Researcher: The target is a ParB/Sulfiredoxin domain-containing protein from Streptomyces. The site mixes exposed nonpolar side chains, acidic groups and loop backbone. How can a binder cover the greasy parts without stranding polar groups away from water?

The target sequence is MKEMNGIHNPLSLDIIDAKGYLTGQETWDDDHVASIADSMRRHGWQGPPLVVLPEWAISYSGTHRLLAAAATGLESVPAVRLEDLFEACGLDLEAIVAAEDLMVTMHRPEILAHLPEGIRAAYTLDDIV

The starting design, a helical minibinder, is MSEEKEEEKKKSKEEVKEKFKDLRNVKWEMVDAYISGDGKEMEKKKKEFDKVLKELLKILEEQAKQGDRSAILAYAFIKYLMSNQ

Folding the sequences together gives this model.
């Protein structure tokens, strides 16, 4: 197990193939993707890991970042399993799914507040701007 | 669970995996058509994507009703995709 206080992901951060995953949005903003891709060419991946269900190769977040990663040839991108993230953050995944709030929760700005401190410290959304 | 139910569950999971593979392949074909400016091909692939998506939703709904946790999670994902079309 990775250290809980270190910059390394204590949630067993997965490295996934960007082109191998399907996201929750079919449409995208080309200018936004291009902006993220420019940042990725200079800095690599920035922002929180993708929230994924590897069994089906789906990502509940990060459509623009995943498209930008594919466009820049960044083959390996960081991810955490949906169930592991919710468990680590003390969120009741079953209750959220039953209330049909899963995708809304994944798109709320405060989702970063539920990430363990070590993951949040390694990734900051402000660097994307 | 009986041996027959276990075998049916395994077949159903394999069907879901194949449908997700189809969905991903069609999505990337749509992206390729969009990049190349082929509007007719893009519309054709969008219709294929929607068809596979609806088929997958039906399979996942059945598995989710049976309490399969990963199907419940995937079903929520697919429903969201369909609601934003």

Modeller: That is the balance each change has to strike. All structures and binding outcomes here are computed, not measured. Each round modifies the incumbent, the best design so far.

Researcher: The first round is F20I+L73K. What is the predicted effect on binding?

Modeller: Decline. Binder F20 rests on target W56 and I58, and binder L73 sits among target L53, L82, E83 and L93. The variant has no reliable placement. Burying a lysine among leucines could be costly, but the smaller residue at 20 may matter too.

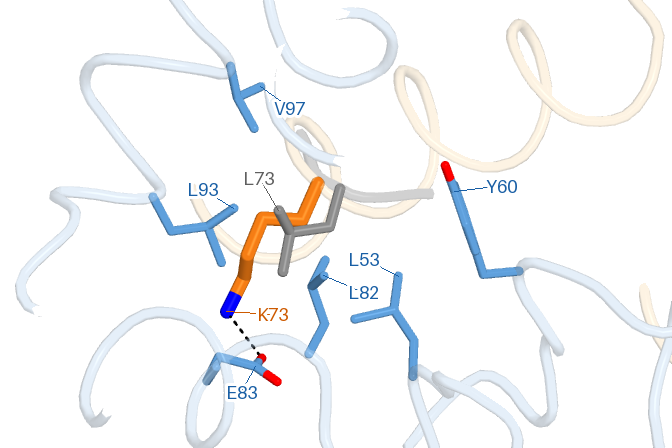
L73K near target L53, L82 and L93, with the old side chain gray, the new one orange and target residues blue. Throughout, dashed lines are the polar contacts of just the one model drawn; the text counts only contacts that most of the models share.

Researcher: Does R69E outperform the incumbent?

Modeller: No, it is predicted to underperform. Binder R69, in the third helix, forms salt bridges with target E83 and E94. Glutamate gives these up and puts a negative charge beside E94, so repulsion is a likely contributor.

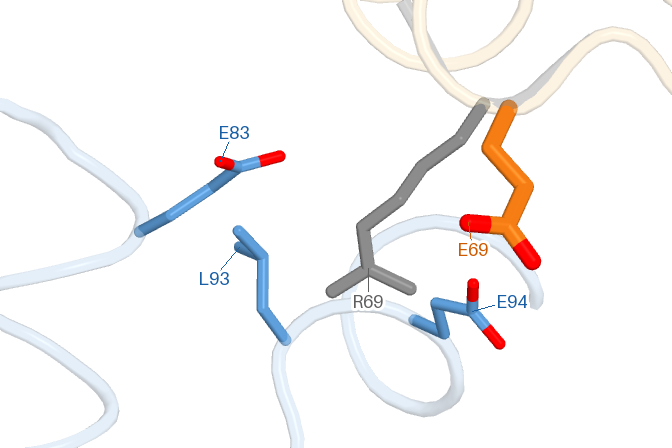
R69E beside target E83, L93 and E94.

Researcher: Where does F77L land?

Modeller: Below the incumbent, in the prediction. The ring of binder F77 spans target L22, T23, G24, I58 and Y60. Leucine keeps I58 and Y60 and reaches L53, but lets go of the L22 to G24 loop. It seems too small to bridge both surfaces.

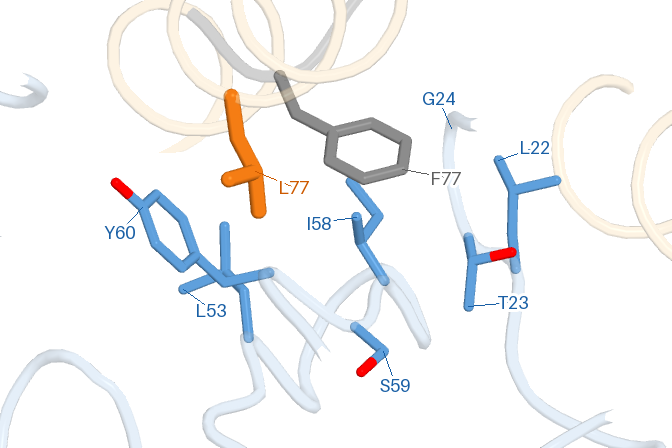
F77L among target L22, T23, G24, L53, I58 and Y60.

Researcher: What does R69L+A76Q do to the strength of the complex?

Modeller: It is predicted to strengthen it, and becomes the incumbent. Binder L69 trades the salt bridges for packing against target E94 and V97. Binder A76 only grazes target L102, whereas glutamine hydrogen-bonds to its backbone and lies against D101. Either change could supply the gain, but the salt bridges appear dispensable.

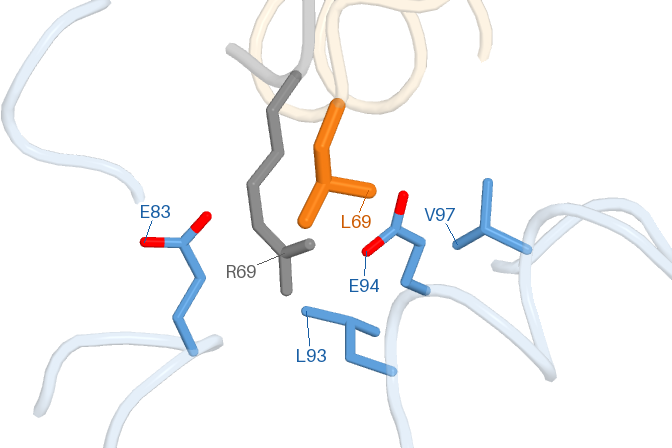
R69L with target E83, L93, E94 and V97.

Researcher: Is the target bound less tightly after K27Y+L73T+A74E+Q76V?

Modeller: Yes, far less tightly by prediction, with no trustworthy pose. In the incumbent, binder K27 touches target L22, L73 fills the leucine cluster, A74 meets target W56 and Q76 bonds to target backbone. A smaller, polar 73 and a charged 74 are plausible liabilities, though the changes cannot be separated.

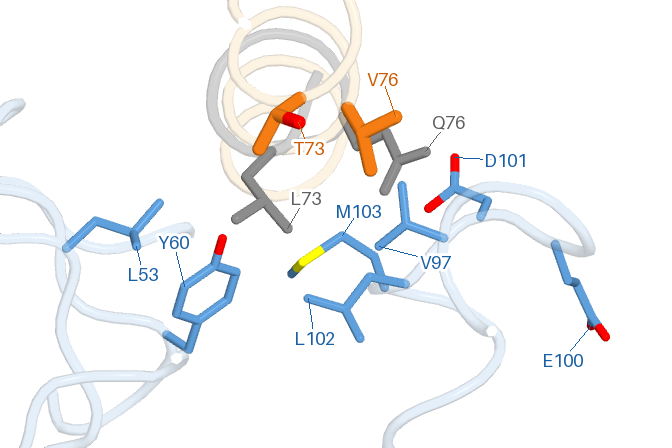
L73T+Q76V laid onto the earlier design's pose, near target L53, Y60, V97 and L102.

Researcher: How would you sum up K27L?

Modeller: Decline, as modelled. Leucine touches target L22 just as lysine does, while binder Q76 loses its contacts with target D101 and L102. The local packing doesn't explain the result, but extra hydrophobicity at 27 brings no evident benefit.

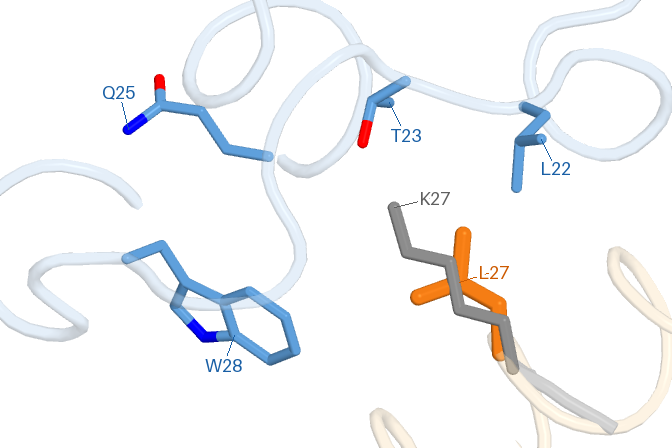
K27L near target L22, T23, Q25 and W28.

Researcher: Does K13L+R24F+F77W beat the incumbent?

Modeller: No, its predicted binding is far weaker. Binder R24, in the first helix, hydrogen-bonds to the backbone of target G20 and W56, which phenylalanine cannot do. Binder 13 loses a faint touch on target W56. Binder W77 keeps the old contacts and adds target M103, so the lost arginine bonds are a suspect, though crowding by tryptophan is possible.

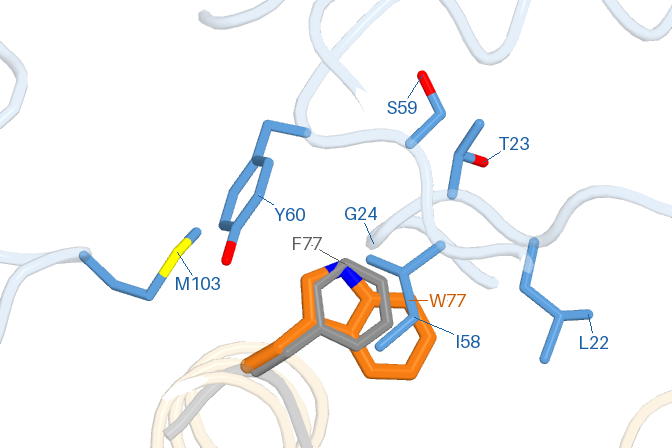
F77W among target L22, G24, I58, Y60 and M103.

Researcher: Where does K13R+Q76M stand?

Modeller: About on par in the prediction, so the incumbent stays. Binder R13 gains a salt bridge to target E55 and leans on W56. Binder M76 lies against target L102 but gives up the backbone hydrogen bond. The effects may cancel, or both may be small.

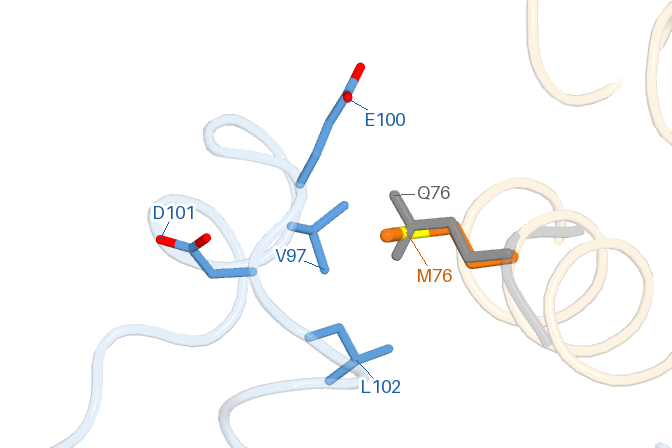
Q76M beside target V97, E100, D101 and L102.

Researcher: How does R24M+Y34I+F77Y affect the complex?

Modeller: It greatly weakens predicted binding. Binder M24 still packs along target G20 to L22 but makes no backbone bonds. Binder I34 keeps target W28 and loses the tyrosine's hydrogen bond to D30. Binder Y77 slips off target L22 while bonding to the backbone of G24 and S59. Losing R24 again accompanies a large drop, but again position 77 changes too.

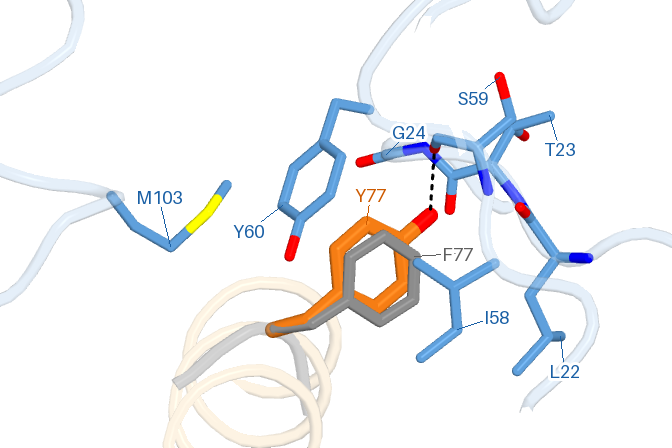
F77Y with target L22, G24, S59, Y60 and M103.

Researcher: Does K17W+L73A+Q76H loosen the hold on the target?

Modeller: Yes, the predicted hold is much looser. Binder A73 keeps target L53 but no longer reaches L82, L93 or L102, probably leaving a hollow. Binder H76 moves to target E100 and loses the backbone bond. Binder W17 adds target E55 to its W56 contact, without rescuing the combination.

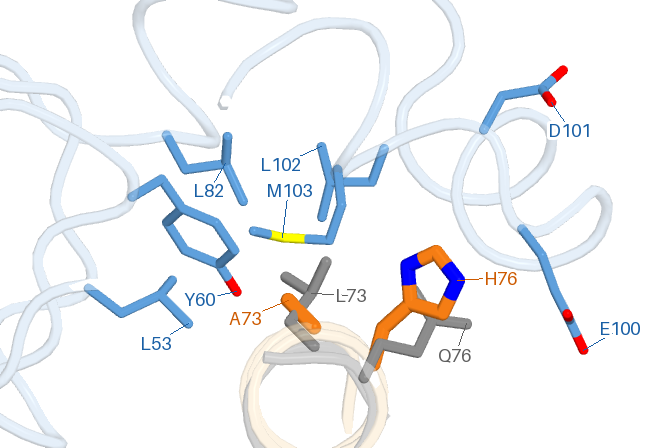
L73A+Q76H near target L53, L82, E100 and L102.

Researcher: What is the verdict on L69N?

Modeller: Decline, computationally. Asparagine hydrogen-bonds to target E94 but loses leucine's contact with V97. An exposed hydrogen bond competes with water, so it may be worth less here than nonpolar packing.

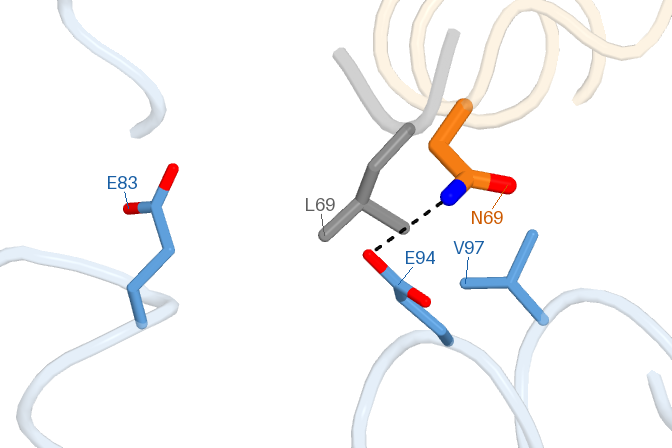
L69N beside target E83, E94 and V97.

Researcher: Does V16I do better than the incumbent?

Modeller: Yes, it is predicted to bind better and is carried forward. Both side chains sit on target W56, and the extra carbon may cover that ring more fully. Binder K13 also settles onto W56 and binder F20 onto target L22, though binder L69 loses target V97.

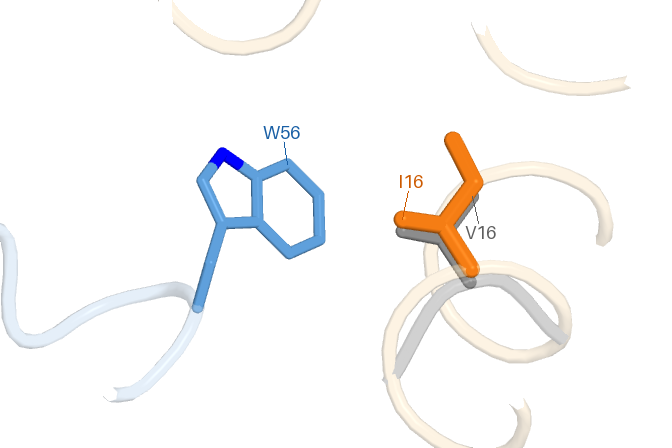
V16I against target W56.

Researcher: Where does M30Q fall?

Modeller: Level with the incumbent in predicted binding, and it is not kept. Methionine and glutamine at binder 30 both merely brush target E26, which probably leaves little to gain or lose.

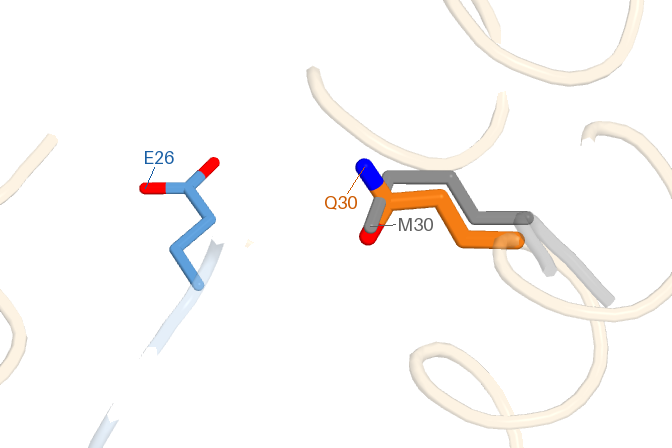
M30Q near target E26.

Researcher: What does V31I do to binding strength?

Modeller: Nothing notable is predicted, so valine stays. Binder V31 touches target W28 and L67, while isoleucine keeps only W28. The added carbon finds no new partner.

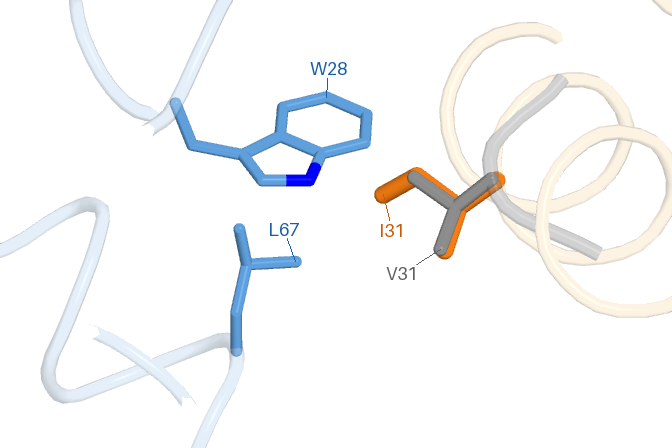
V31I with target W28 and L67.

Researcher: Is binding less tight with Y34R+L69H+I72M+F77E?

Modeller: Yes, it is expected to be much less tight, and no dependable pose emerges. The incumbent has binder Y34 on target W28 and D30, L69 on target E94, I72 on target V97, and F77 between the loop and target I58 and Y60. A carboxylate in that largely nonpolar slot is a likely problem, but this round doesn't isolate it.

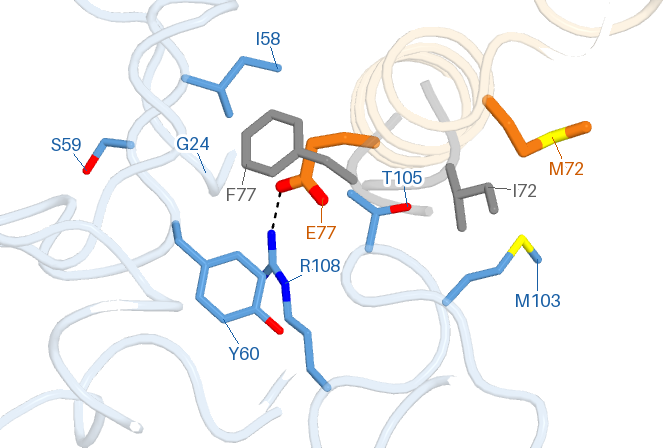
F77E+I72M with target G24, I58, Y60, M103 and R108.

Researcher: Give me a word for K5E+Y34W+A74G+N84Q.

Modeller: Improvement, as predicted, making this the incumbent. Binder W34 keeps target W28 and the D30 hydrogen bond, and its larger ring reaches V33. Binder Q84 touches target Q25 and bonds to the G24 backbone, where asparagine has no lasting contact. Binder 74 eases off target W56 as glycine, and binder 5 stays out of the interface. Elsewhere, binder D32 pairs with target K19. Broader coverage may explain the gain, though no single change can claim it.

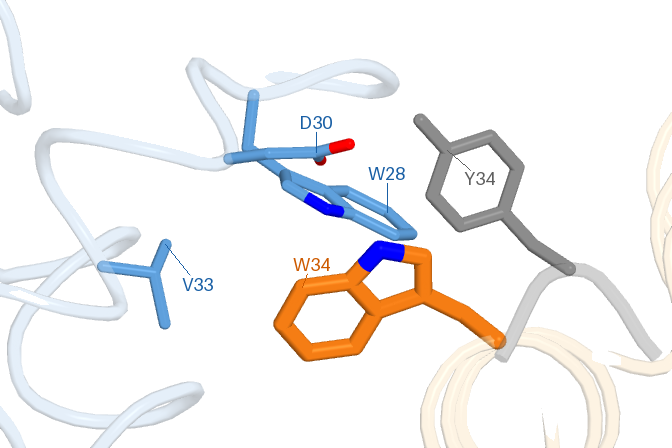
Y34W against target W28, D30 and V33.

Researcher: Does K46Q+G74P+F77D+Q85E outperform the incumbent?

Modeller: No, it falls far short in the prediction. Binder 46 loses its salt bridge to target E26, and binder 85 its hydrogen bond to the same residue. Binder D77 keeps target I58 and Y60 but abandons the loop. Binder P74 touches target W56, yet proline tends to distort a helix. Any of these could contribute.

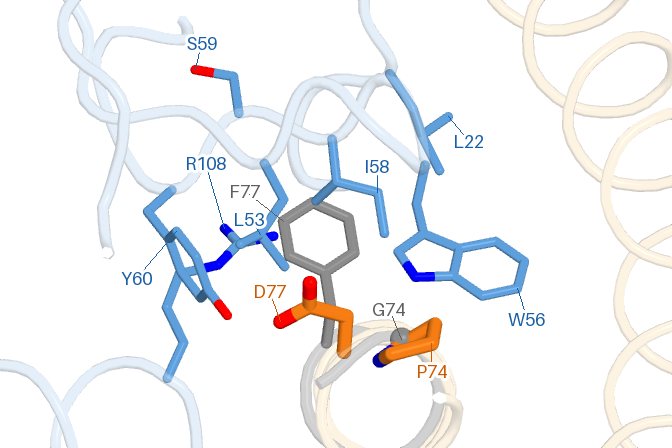
F77D+G74P near target L22, W56, I58 and Y60.

Researcher: Where does K27Q+V31I+I35L land?

Modeller: Above the incumbent in predicted binding, so it takes over. Binder Q27 keeps target L22, packs against T23, and hydrogen-bonds to the T23 backbone and to Q25. Binder I31 adds target W28 to L67, and binder L35 adds target A70 to A71. V31I alone is neutral in the earlier background, which points toward the other changes or the combination. The gain comes even though binder K46 loses its salt bridge to target E26.

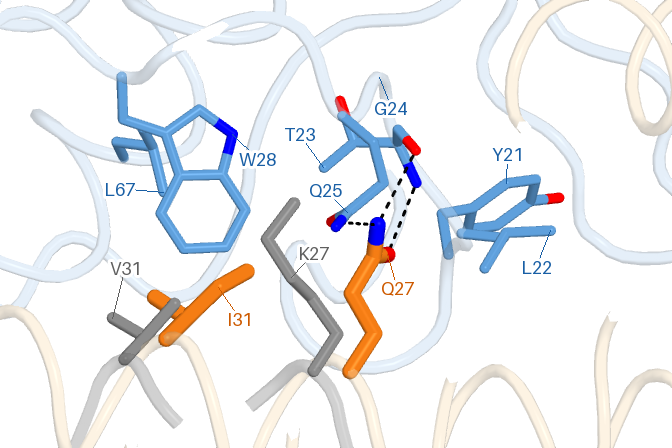
K27Q+V31I with target L22, T23, Q25, W28 and L67.

Researcher: What does Y80F do to the complex?

Modeller: Nothing notable in the prediction, and tyrosine stays. Phenylalanine at binder 80 keeps target M103 but loses both the packing and the hydrogen bond with H107, suggesting those add little.

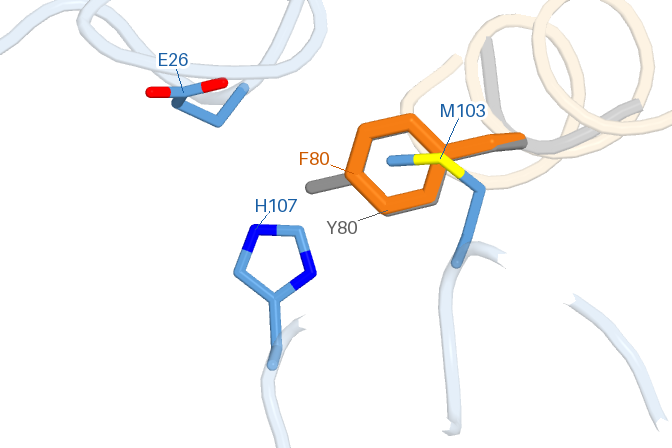
Y80F near target E26, M103 and H107.

Researcher: Which design is best overall?

Modeller: The one carrying K5E+V16I+K27Q+V31I+Y34W+I35L+R69L+A74G+A76Q+N84Q. It is predicted to bind far better than the start, with a confidently modelled interface.

Its sequence is MSEEEEEEKKKSKEEIKEKFKDLRNVQWEMIDAWLSGDGKEMEKKKKEFDKVLKELLKILEEQAKQGDLSAILGYQFIKYLMSQQ

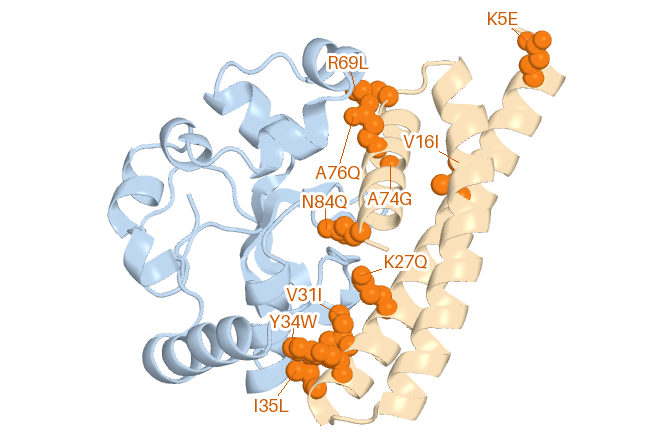
The final complex, with the target pale blue, the binder pale orange and side chains that differ from the start as orange spheres.

Researcher: So what does this target want from a binder?

Modeller: The predictions favor a well-filled nonpolar center. Binder F77 bridges the target's L22 loop and its I58 and Y60, binder L73 fills the target's leucine cluster, and binder I16 and F20 cover target W56. Single changes support phenylalanine over leucine at 77, isoleucine over valine at 16, and leucine over asparagine at 69.

Around that center, they favor polar side chains that reach target backbone: binder R24, Q27, Q76 and Q84. Binder W34 and L35 extend the packing toward target V33 and A70. These preferences rest mostly on combined changes and are less certain. Binder 30 and 80 tolerate the modest swaps tried.

The predictions argue against an acid at binder 69 beside target E94, a leucine at 27 and a smaller side chain at 77. More tentatively, they disfavor charge at 73 or 77, shrinking 73, and replacing R24 with a nonpolar residue.